# Designing an antibody Fv against a DUF4440 protein

The target is a DUF4440 domain-containing protein from Xanthomonadales.

Target sequence: MTTRAEILELERAFWQAMVDQQPTKAAALLPEKASMVSMYGVHHFSPAEYVAMAEQGTARVTGFSFSDEEVFFPIDDVAILTYKVRQNFEVDGKPQEMICFDSTTWAKRDGKWLAAAHTETPAQQGKPA

Starting Fv, numbered sequentially along VH and along VL: VH: QVQLQQSGPELVRPGASVKMSCKASGYNLAVSYIHWVKQRPGQALEWIGMIFPFFETATLNQKFRGKATLNVDKSSNTAYMQLSSLTSEDSAVYYCARFIMNLDYWGQGTTLTVSS VL: DIQMTQSPASLSASVGETVTITCRASENIGNFLTWYQQKQGKSPQLLVYNANNLAEGVPSRFSGSGSGTQFSLKINSLQPEDFGGYFCQHFYGGRSTFGGGTKLEVK

Folding the sequences together gives this model.
């Protein structure tokens, strides 16, 4: 029986692989067709395309922390994870921070969980008065 | 050091097409959006569209559908914009700019003059 | 489509004065508002992002504020180099809109 904690561990493993600059480890968690939906639009890619893009990028995730995590299983082989993430990254070597609301749809195939779809929406941020 | 170097000025006749370039240096063009922006003399900036070069997926402002075509050549680290069926209303400076959360690096602009 | 209404269209001020430029969105855009400076004959330069974060190298006399539909750029103690054009921009979901611009001129 897959648990909430196990799905969260998979999500953290993907993010940690980004931090560790190991895109092949992250891609091992992807199906042959994965999607990303963000403020930039909709993208579909394979694990090989993900690795090629990650290896060419000038932006690098350097840290992350999750909060408000929720996991539910609409059916046994599908998990939907939602969370808030504080992510740290570098663009051209300069540190930046972004807070986002994220979701990942994990689907189990042949005993293996794969991240089929990910959404990321920047959180509205203004300075408190 | 990130730079976007645009092609030189163009003088063309109405009805022609023009293709202008935006060469990136100091980073890999393939993995960030390139936006294109129009500015007529003394006028506001007008967003033409953007392209994500890795997947070559372009999004255009509705006003520019059928007018502008966005392309890339990843091997030369260069983005391109073609403008077709030129009229005097197309006379402007055209900028390319890199987008990572905001338009952080801009090219120097390409001046297009369409004269009869 | 989101409309960005920037005001004033032009503004005359003296060195040392404090000025405020506003940008209004036709719907709630959170803090996804960027300000650019454009000197005569030059390409735009990033000034403020996410409504209130100064870009690298921007003097502290500049400040951005607002969220939702109402945004402001404030320039304290104007310097000679601050005269020129200012534009707001919104980008989200694969669409971008610029404000109409403000021309800041020496009085």
């Amino acid at each position: 029986m897959t648990t909430r904690a196990e799905i969260l561990e998979l999500e953290r493993a993907f993010w940690q692989a980004m931090v560790d600059q190991q895109p092949t480890k992250a891609a091992a968690l992807l199906p042959e067709k994965a999607s990303m939906v963000s403020m930039y639009g909709v993208h579909h890619f394979s694990p090989a395309e993900y690795v090629a893009m990650a290896e060419q990028g000038t932006a690098r995730v350097t840290g992350f922390s999750f909060s408000d995590e929720e996991v539910f299983f609409p059916i046994d082989d599908v998990a939907i994870l939602t969370y808030k993430v504080r992510q740290n990254f570098e663009v051209d070597g300069k540190p930046q921070e972004m807070i986002c609301f994220d979701s990942t749809t994990w689907a189990k195939r042949d005993g293996k969980w794969l991240a089929a779809a990910h959404t990321e929406t920047p959180a509205q941020q203004g300075k408190p008065a | 050091q990130v730079q976007l170097q645009q092609s030189g000025p163009e003088l063309v006749r109405p009805g022609a097409s023009v293709k202008m370039s935006c060469k990136a240096s100091g980073y890999n063009l393939a993995v960030s959006y390139i936006h294109w922006v129009k500015q007529r003399p003394g006028q506001a900036l007008e967003w033409i569209g953007m392209i994500f070069p890795f997947f070559e997926t372009a999004t255009l402002n509705q006003k520019f559908r059928g007018k502008a075509t966005l392309n890339v050549d990843k091997s030369s680290n260069t983005a391109y914009m073609q403008l077709s069926s030129l009229t005097s209303e197309d006379s402007a400076v055209y900028y390319c700019a890199r987008f990572i959360m905001n338009l952080d690096y801009w090219g120097q602009g390409t001046t297009l003059t369409v004269s009869s | 489509d989101i409309q960005m209404t920037q005001s004033p269209a032009s503004l005359s001020a003296s060195v040392g004065e404090t000025v405020t430029i506003t940008c209004r969105a036709s719907e709630n855009i959170g803090n996804f508002l960027t300000w650019y400076q454009q000197k005569q004959g030059k390409s735009p330069q990033l000034l403020v992002y996410n409504a209130n974060n100064l870009a690298e190298g921007v003097p502290s006399r500049f400040s951005g504020s607002g969220s939702g539909t109402q945004f402001s750029l404030k320039i304290n103690s104007l310097q000679p180099e601050d005269f020129g054009g200012y534009f707001c921009q919104h980008f989200y979901g694969g669409r971008s809109t610029f404000g109409g611009g403000t021309k800041l001129e020496v009085k």

Every structure and binding change here comes from a computational model, not from measurement.

Candidate 1. The variant with VH asparagine 28 to threonine, phenylalanine 54 to isoleucine and arginine 98 to asparagine, set against the starting Fv, is a weaker predicted binder. Neither design settles into a reliable pose, so contacts cannot explain the difference. The starting Fv remains the current lead.

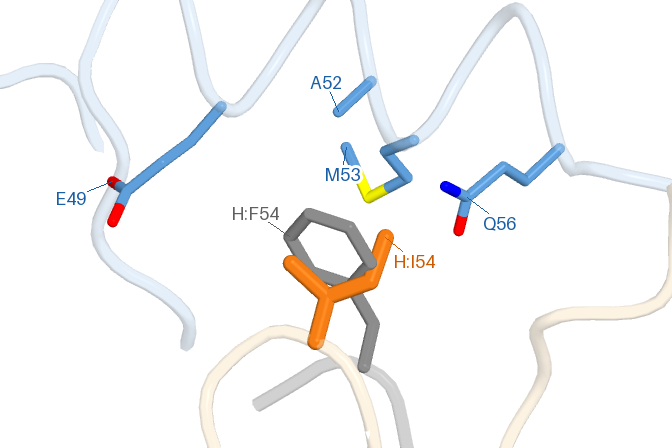
VH phenylalanine 54 to isoleucine, with the old side chain gray, the new one orange and target Glu49, Ala52, Met53 and Gln56 blue. Only one of the repeated predictions is pictured each time, with dashes for its possible hydrogen bonds; a bond that most other predictions lack is treated as absent in the text.

Candidate 2. The way I see it, VH serine 32 to leucine with VL asparagine 53 to glycine is a gain for predicted binding. A credible pose appears, with VH Leu32 in CDR-H1 resting on target loop residue Thr58 and VL Gly53 making no lasting contact. Leucine plausibly supplies a nonpolar surface that serine lacks, though either mutation could be responsible. Both are kept.

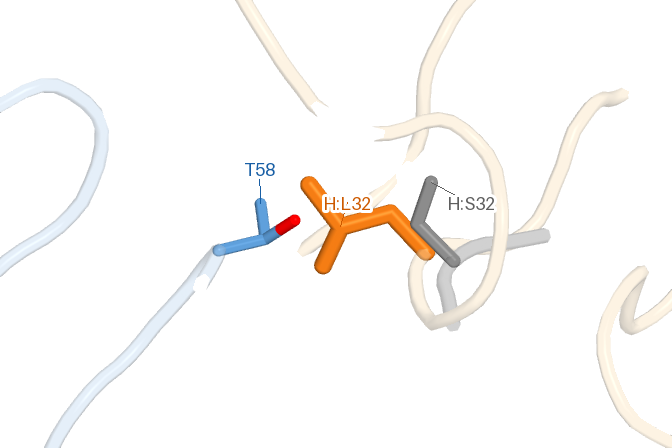
VH serine 32 to leucine, with target Thr58.

Candidate 3. Combining VH phenylalanine 99 to tryptophan with VL phenylalanine 32 to leucine and asparagine 52 to tryptophan is strongly unfavorable for predicted binding. In the current lead, VH Phe99 lies against target Tyr40, VL Phe32 meets target Pro122 and Gln124, and VL Asn52 is unengaged. The variant has no dependable pose, perhaps because tryptophan crowds target Tyr40, and it is dropped.

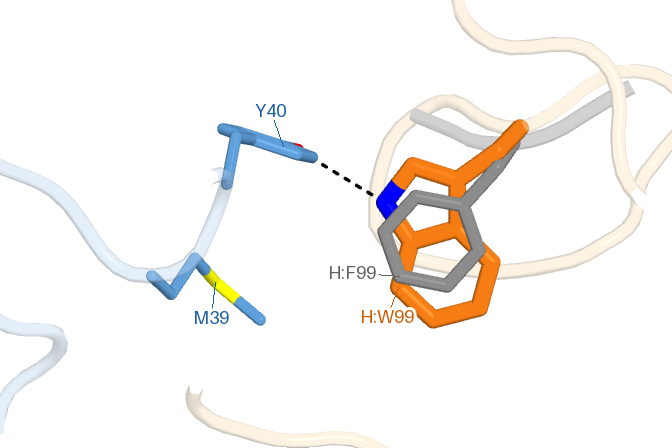
VH phenylalanine 99 to tryptophan, with target Met39 and Tyr40.

Candidate 4. The variant with VH threonine 57 to glutamate, VH methionine 101 to leucine and VL glycine 94 to alanine is expected to bind more weakly than the current lead. VH Glu57 adds a hydrogen bond to target His43, VH Leu101 keeps the contact with target Met98, and VL Ala94 keeps the backbone bond to target Met39. However, CDR-H1 loses contacts with target Gln56 and Thr58, which may outweigh the addition. The lead stands.

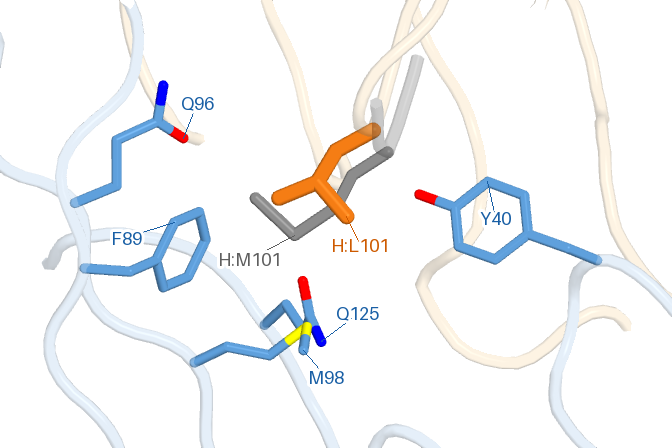
VH methionine 101 to leucine, with target Tyr40, Phe89, Gln96, Met98 and Gln125.

Candidate 5. I read VH tyrosine 33 to arginine, VH methionine 50 to alanine and VL asparagine 52 to threonine as a large loss for predicted binding. VH Tyr33 normally leans on target Tyr40 and hydrogen bonds to target His43, while VH Met50 grazes the same tyrosine. The variant cannot be placed reliably, possibly because a charge and a cavity replace that nonpolar cover. None of these is kept.

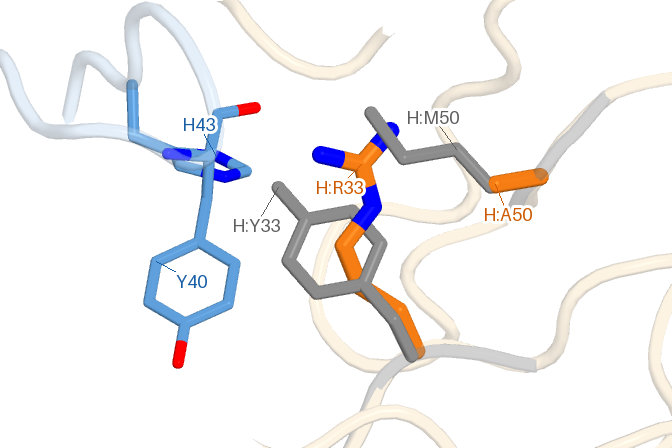
VH tyrosine 33 to arginine and methionine 50 to alanine, laid onto the earlier design's pose, with target Tyr40 and His43.

Candidate 6. Changing VL tyrosine 49 to lysine, glycine 93 to asparagine and glycine 94 to alanine is favorable for predicted binding. Framework position VL 49 gives up its contact with target Pro128, while both CDR-L3 positions retain backbone hydrogen bonds to target Met39. The contacts show no obvious gain, though replacing glycines may stiffen the loop in a useful shape. This becomes the current lead.

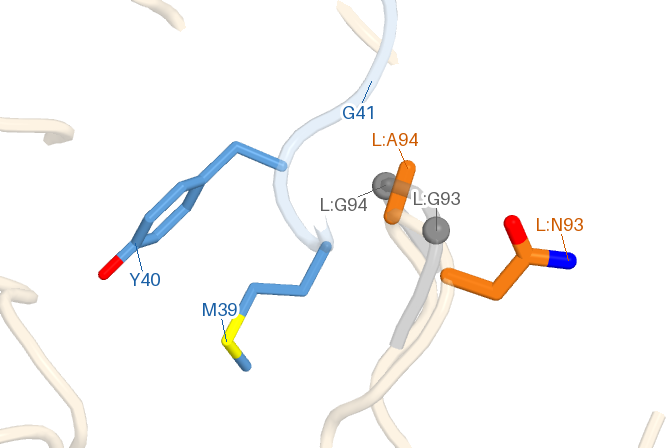
VL glycine 93 to asparagine and glycine 94 to alanine, with target Met39, Tyr40 and Gly41.

Candidate 7. The variant with VH leucine 32 to threonine and VL asparagine 31 to threonine is a weaker predicted binder than the current lead. The shorter side chains only brush their partners, target Thr58 and Gln125 respectively. Despite new packing elsewhere, VH Asn28 loses its backbone bond to target Thr58 and VH Ala30 leaves target Gln56. Reach seems to matter, and both mutations are discarded.

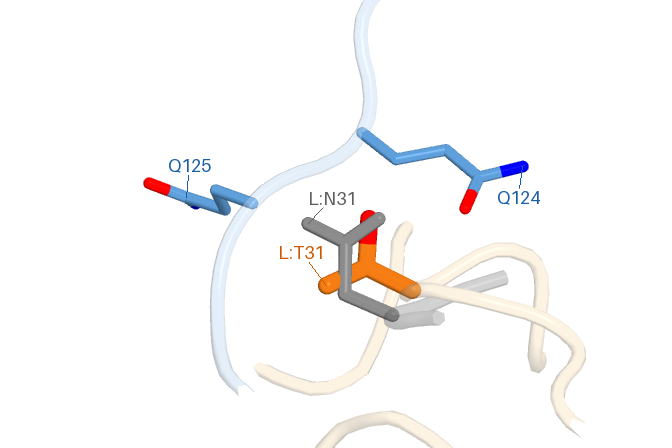
VL asparagine 31 to threonine, with target Gln124 and Gln125.

Candidate 8. To my eye, VH valine 31 to glycine with VL glycine 30 to leucine is a gain for modelled binding. VH Gly31 surrenders most of valine's packing on target Met53, Gln56 and Thr58, and VL Leu30 only skims target Pro122 and Gln124. The benefit may be indirect: VH Ile100 shifts from target Val91 to Phe89, and VL picks up contacts with target Ala123 and Gln125. Both mutations carry forward.

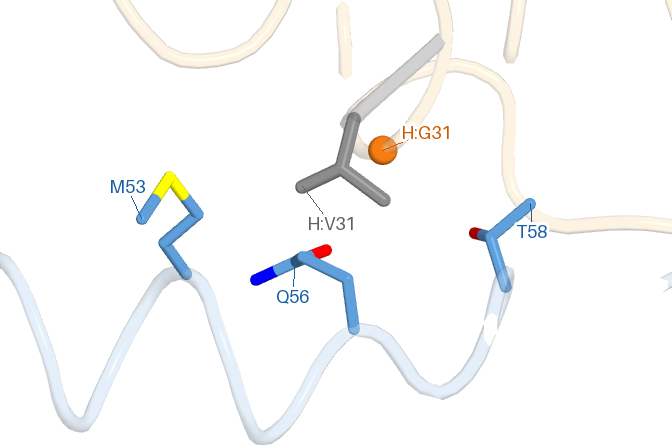
VH valine 31 to glycine, with target Met53, Gln56 and Thr58.

Candidate 9. Mutating VH leucine 32 to phenylalanine, VH phenylalanine 54 to tyrosine and VL phenylalanine 91 to proline is very unfavorable for predicted binding. VH Phe32 extends to target Ala59 and Val91, and VH Tyr54 adds a hydrogen bond to the backbone of target Glu49. But VL Pro91 abandons target Met39 and Tyr40, and VH Asn28 loses its bonds to target Gln56 and Thr58. Those losses probably dominate, and the lead is unchanged.

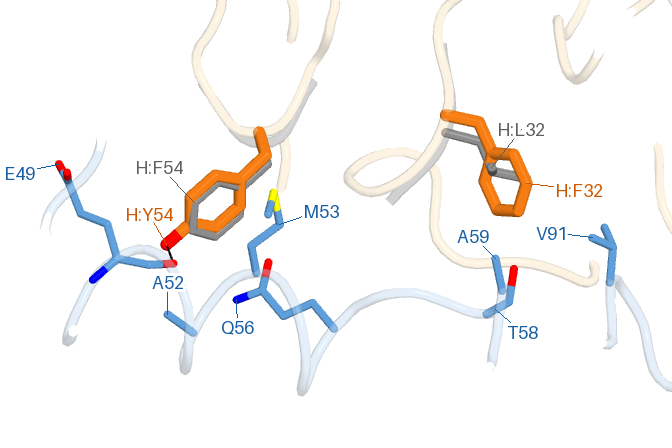
VH phenylalanine 54 to tyrosine and leucine 32 to phenylalanine, with target Glu49, Ala52, Met53, Gln56, Thr58, Ala59 and Val91.

Candidate 10. The variant with VH tyrosine 27 to histidine and phenylalanine 54 to tyrosine is predicted to bind far more weakly than the current lead. VH His27 still touches target Thr58, and VH Tyr54 still covers target helix residues Ala52, Met53 and Gln56. Yet the VH Asn28 hydrogen bonds vanish again. The added hydroxyl, shared with candidate 9, may disturb the fit, although it is never tested alone. Neither mutation stays.

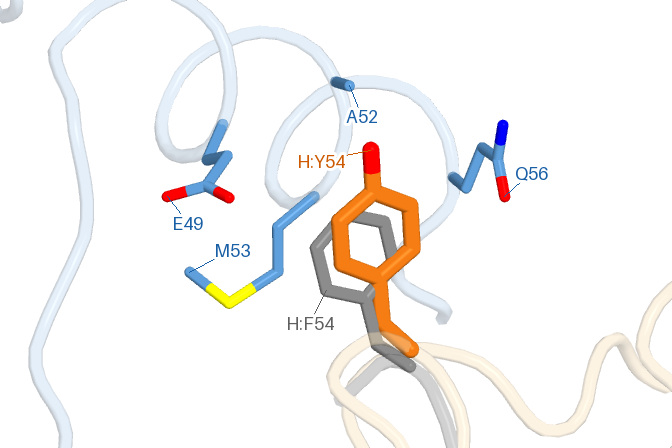
VH phenylalanine 54 to tyrosine, with target Glu49, Ala52, Met53 and Gln56.

Candidate 11. As I see it, VH tyrosine 33 to phenylalanine with isoleucine 100 to valine is a non-event for predicted binding. VH Phe33 keeps target Tyr40 but cannot hydrogen bond to target His43, suggesting that the ring matters more than the hydroxyl. VH Val100 trades target Phe89 for Val91, and VH Met101 takes over the vacated contact. The current lead stays.

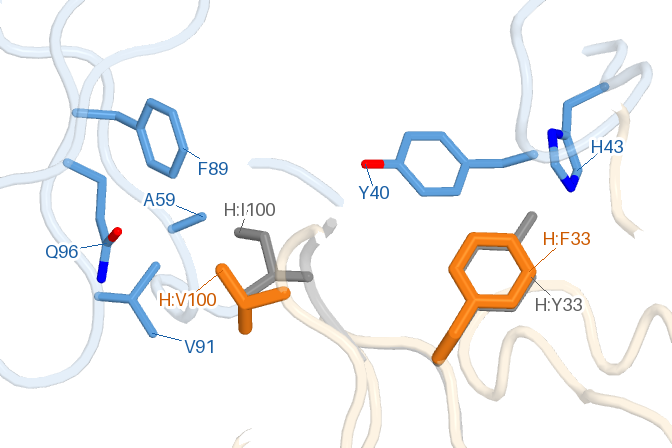
VH isoleucine 100 to valine and tyrosine 33 to phenylalanine, with target Tyr40, His43, Phe89 and Val91.

Candidate 12. Changing VH phenylalanine 52 to leucine and phenylalanine 55 to glutamine is sharply unfavorable for predicted binding. Both CDR-H2 rings press on target Met53 in the current lead, and VH Phe55 also reaches target His43 and Glu49. Without them no trustworthy pose emerges, so this patch likely needs broad hydrophobic faces. The phenylalanines remain.

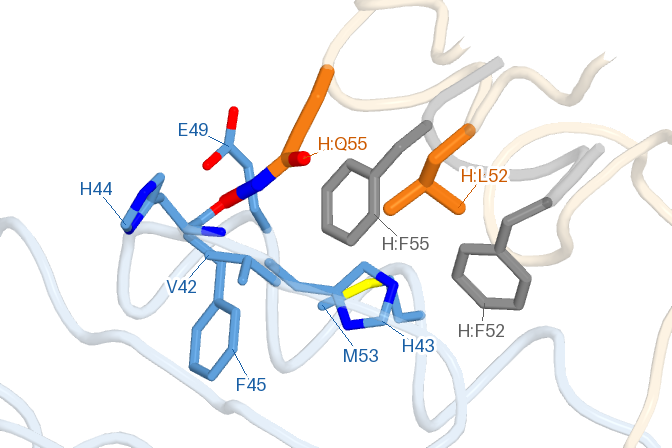
VH phenylalanine 55 to glutamine and phenylalanine 52 to leucine, with target His43, Phe45, Glu49 and Met53.

Candidate 13. The variant with VH glycine 26 to valine and arginine 98 to glycine is a much weaker predicted binder than the current lead. VH position 26 is marginally in contact with target Asp92 either way, but VH Gly98 erases the salt bridge to that aspartate. VH Asn28 also loses its hydrogen bonds. The missing charge pair is the likeliest cause, and the variant is set aside.

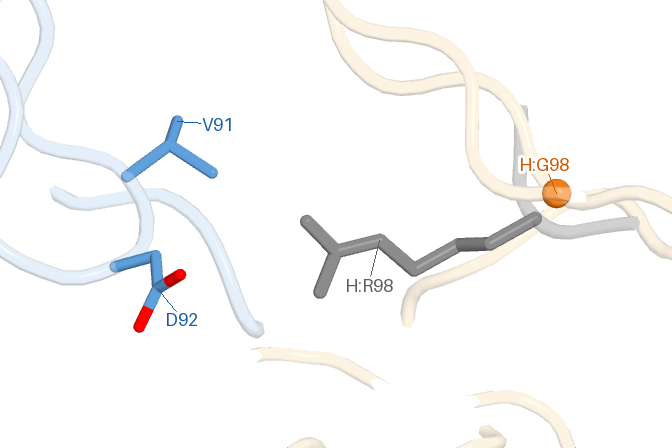
VH arginine 98 to glycine, with target Val91 and Asp92.

Candidate 14. I count VH methionine 101 to leucine, with VL phenylalanine 32 to leucine and asparagine 52 to tryptophan, as a gain for predicted binding. VH Leu101 keeps target Met98 and exchanges Gln125 for Phe89, a natural partner for leucine. VL Leu32 keeps target Pro122 and swaps Ala123 for Gln125, while the previously idle VL position 52 reaches target Gly126 and Lys127. All three carry forward. Both VL mutations also appeared in candidate 3, which casts suspicion on VH Trp99 there, though the backgrounds differ.

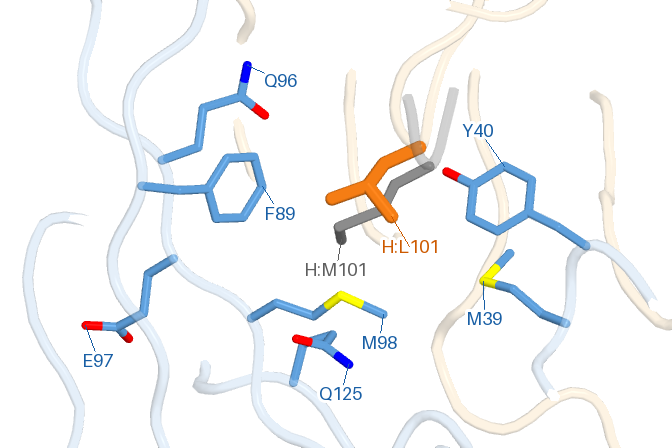
VH methionine 101 to leucine, with target Tyr40, Phe89, Met98 and Gln125.

Candidate 15. Pairing VH isoleucine 100 to valine with VL tyrosine 92 to glutamate is favorable for predicted binding. VH Val100 holds target Val91 but releases Phe89. VL Glu92 gives up tyrosine's packing on target Pro122 and only glances off Met39, and VH Leu101 loses a backbone bond to target Tyr40. These shrinking contacts do not explain the improvement. Both mutations are kept.

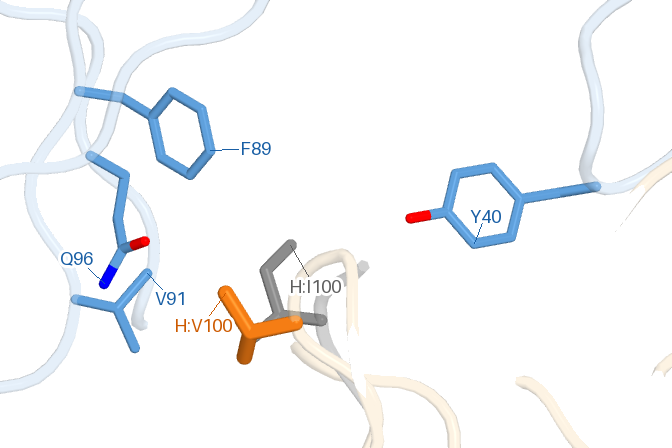
VH isoleucine 100 to valine, with target Tyr40, Phe89, Val91 and Gln96.

Candidate 15 is the best design overall, with a confidently modelled interface and far better predicted binding than the starting Fv.

Final sequence: VH: QVQLQQSGPELVRPGASVKMSCKASGYNLAGLYIHWVKQRPGQALEWIGMIFPFFETATLNQKFRGKATLNVDKSSNTAYMQLSSLTSEDSAVYYCARFVLNLDYWGQGTTLTVSS VL: DIQMTQSPASLSASVGETVTITCRASENILNLLTWYQQKQGKSPQLLVKNAWGLAEGVPSRFSGSGSGTQFSLKINSLQPEDFGGYFCQHFENARSTFGGGTKLEVK

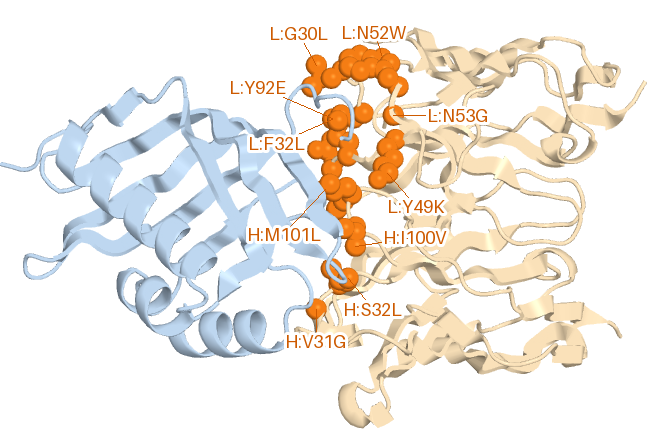
The final complex, with the target pale blue, the Fv pale orange and side chains that differ from the start as orange spheres.

So what does this target want? The predictions favor aromatic cover on two patches: VH Phe52, Phe54 and Phe55 around target Met53, and VH Phe99, VL Phe91 and a ring at VH 33 around target Tyr40, with VL Ala94 bonding to the adjacent backbone. They also favor VH Arg98 opposite target Asp92, and VH Asn28 and Leu32 against target Gln56 and Thr58. Aliphatic side chains at VH 100 and 101 suit target Phe89, Val91 and Met98, while VL Asn31, Leu32 and Trp52 line the target's tail from Pro122 to Lys127.

Since mutations always come in groups, the cautions are inferences. The predictions argue against stripping those rings, removing the arginine, or placing tryptophan at VH 99 or tyrosine at VH 54. They also disfavor adding a hydrogen bond at the expense of CDR-H1's hold on target Gln56 and Thr58.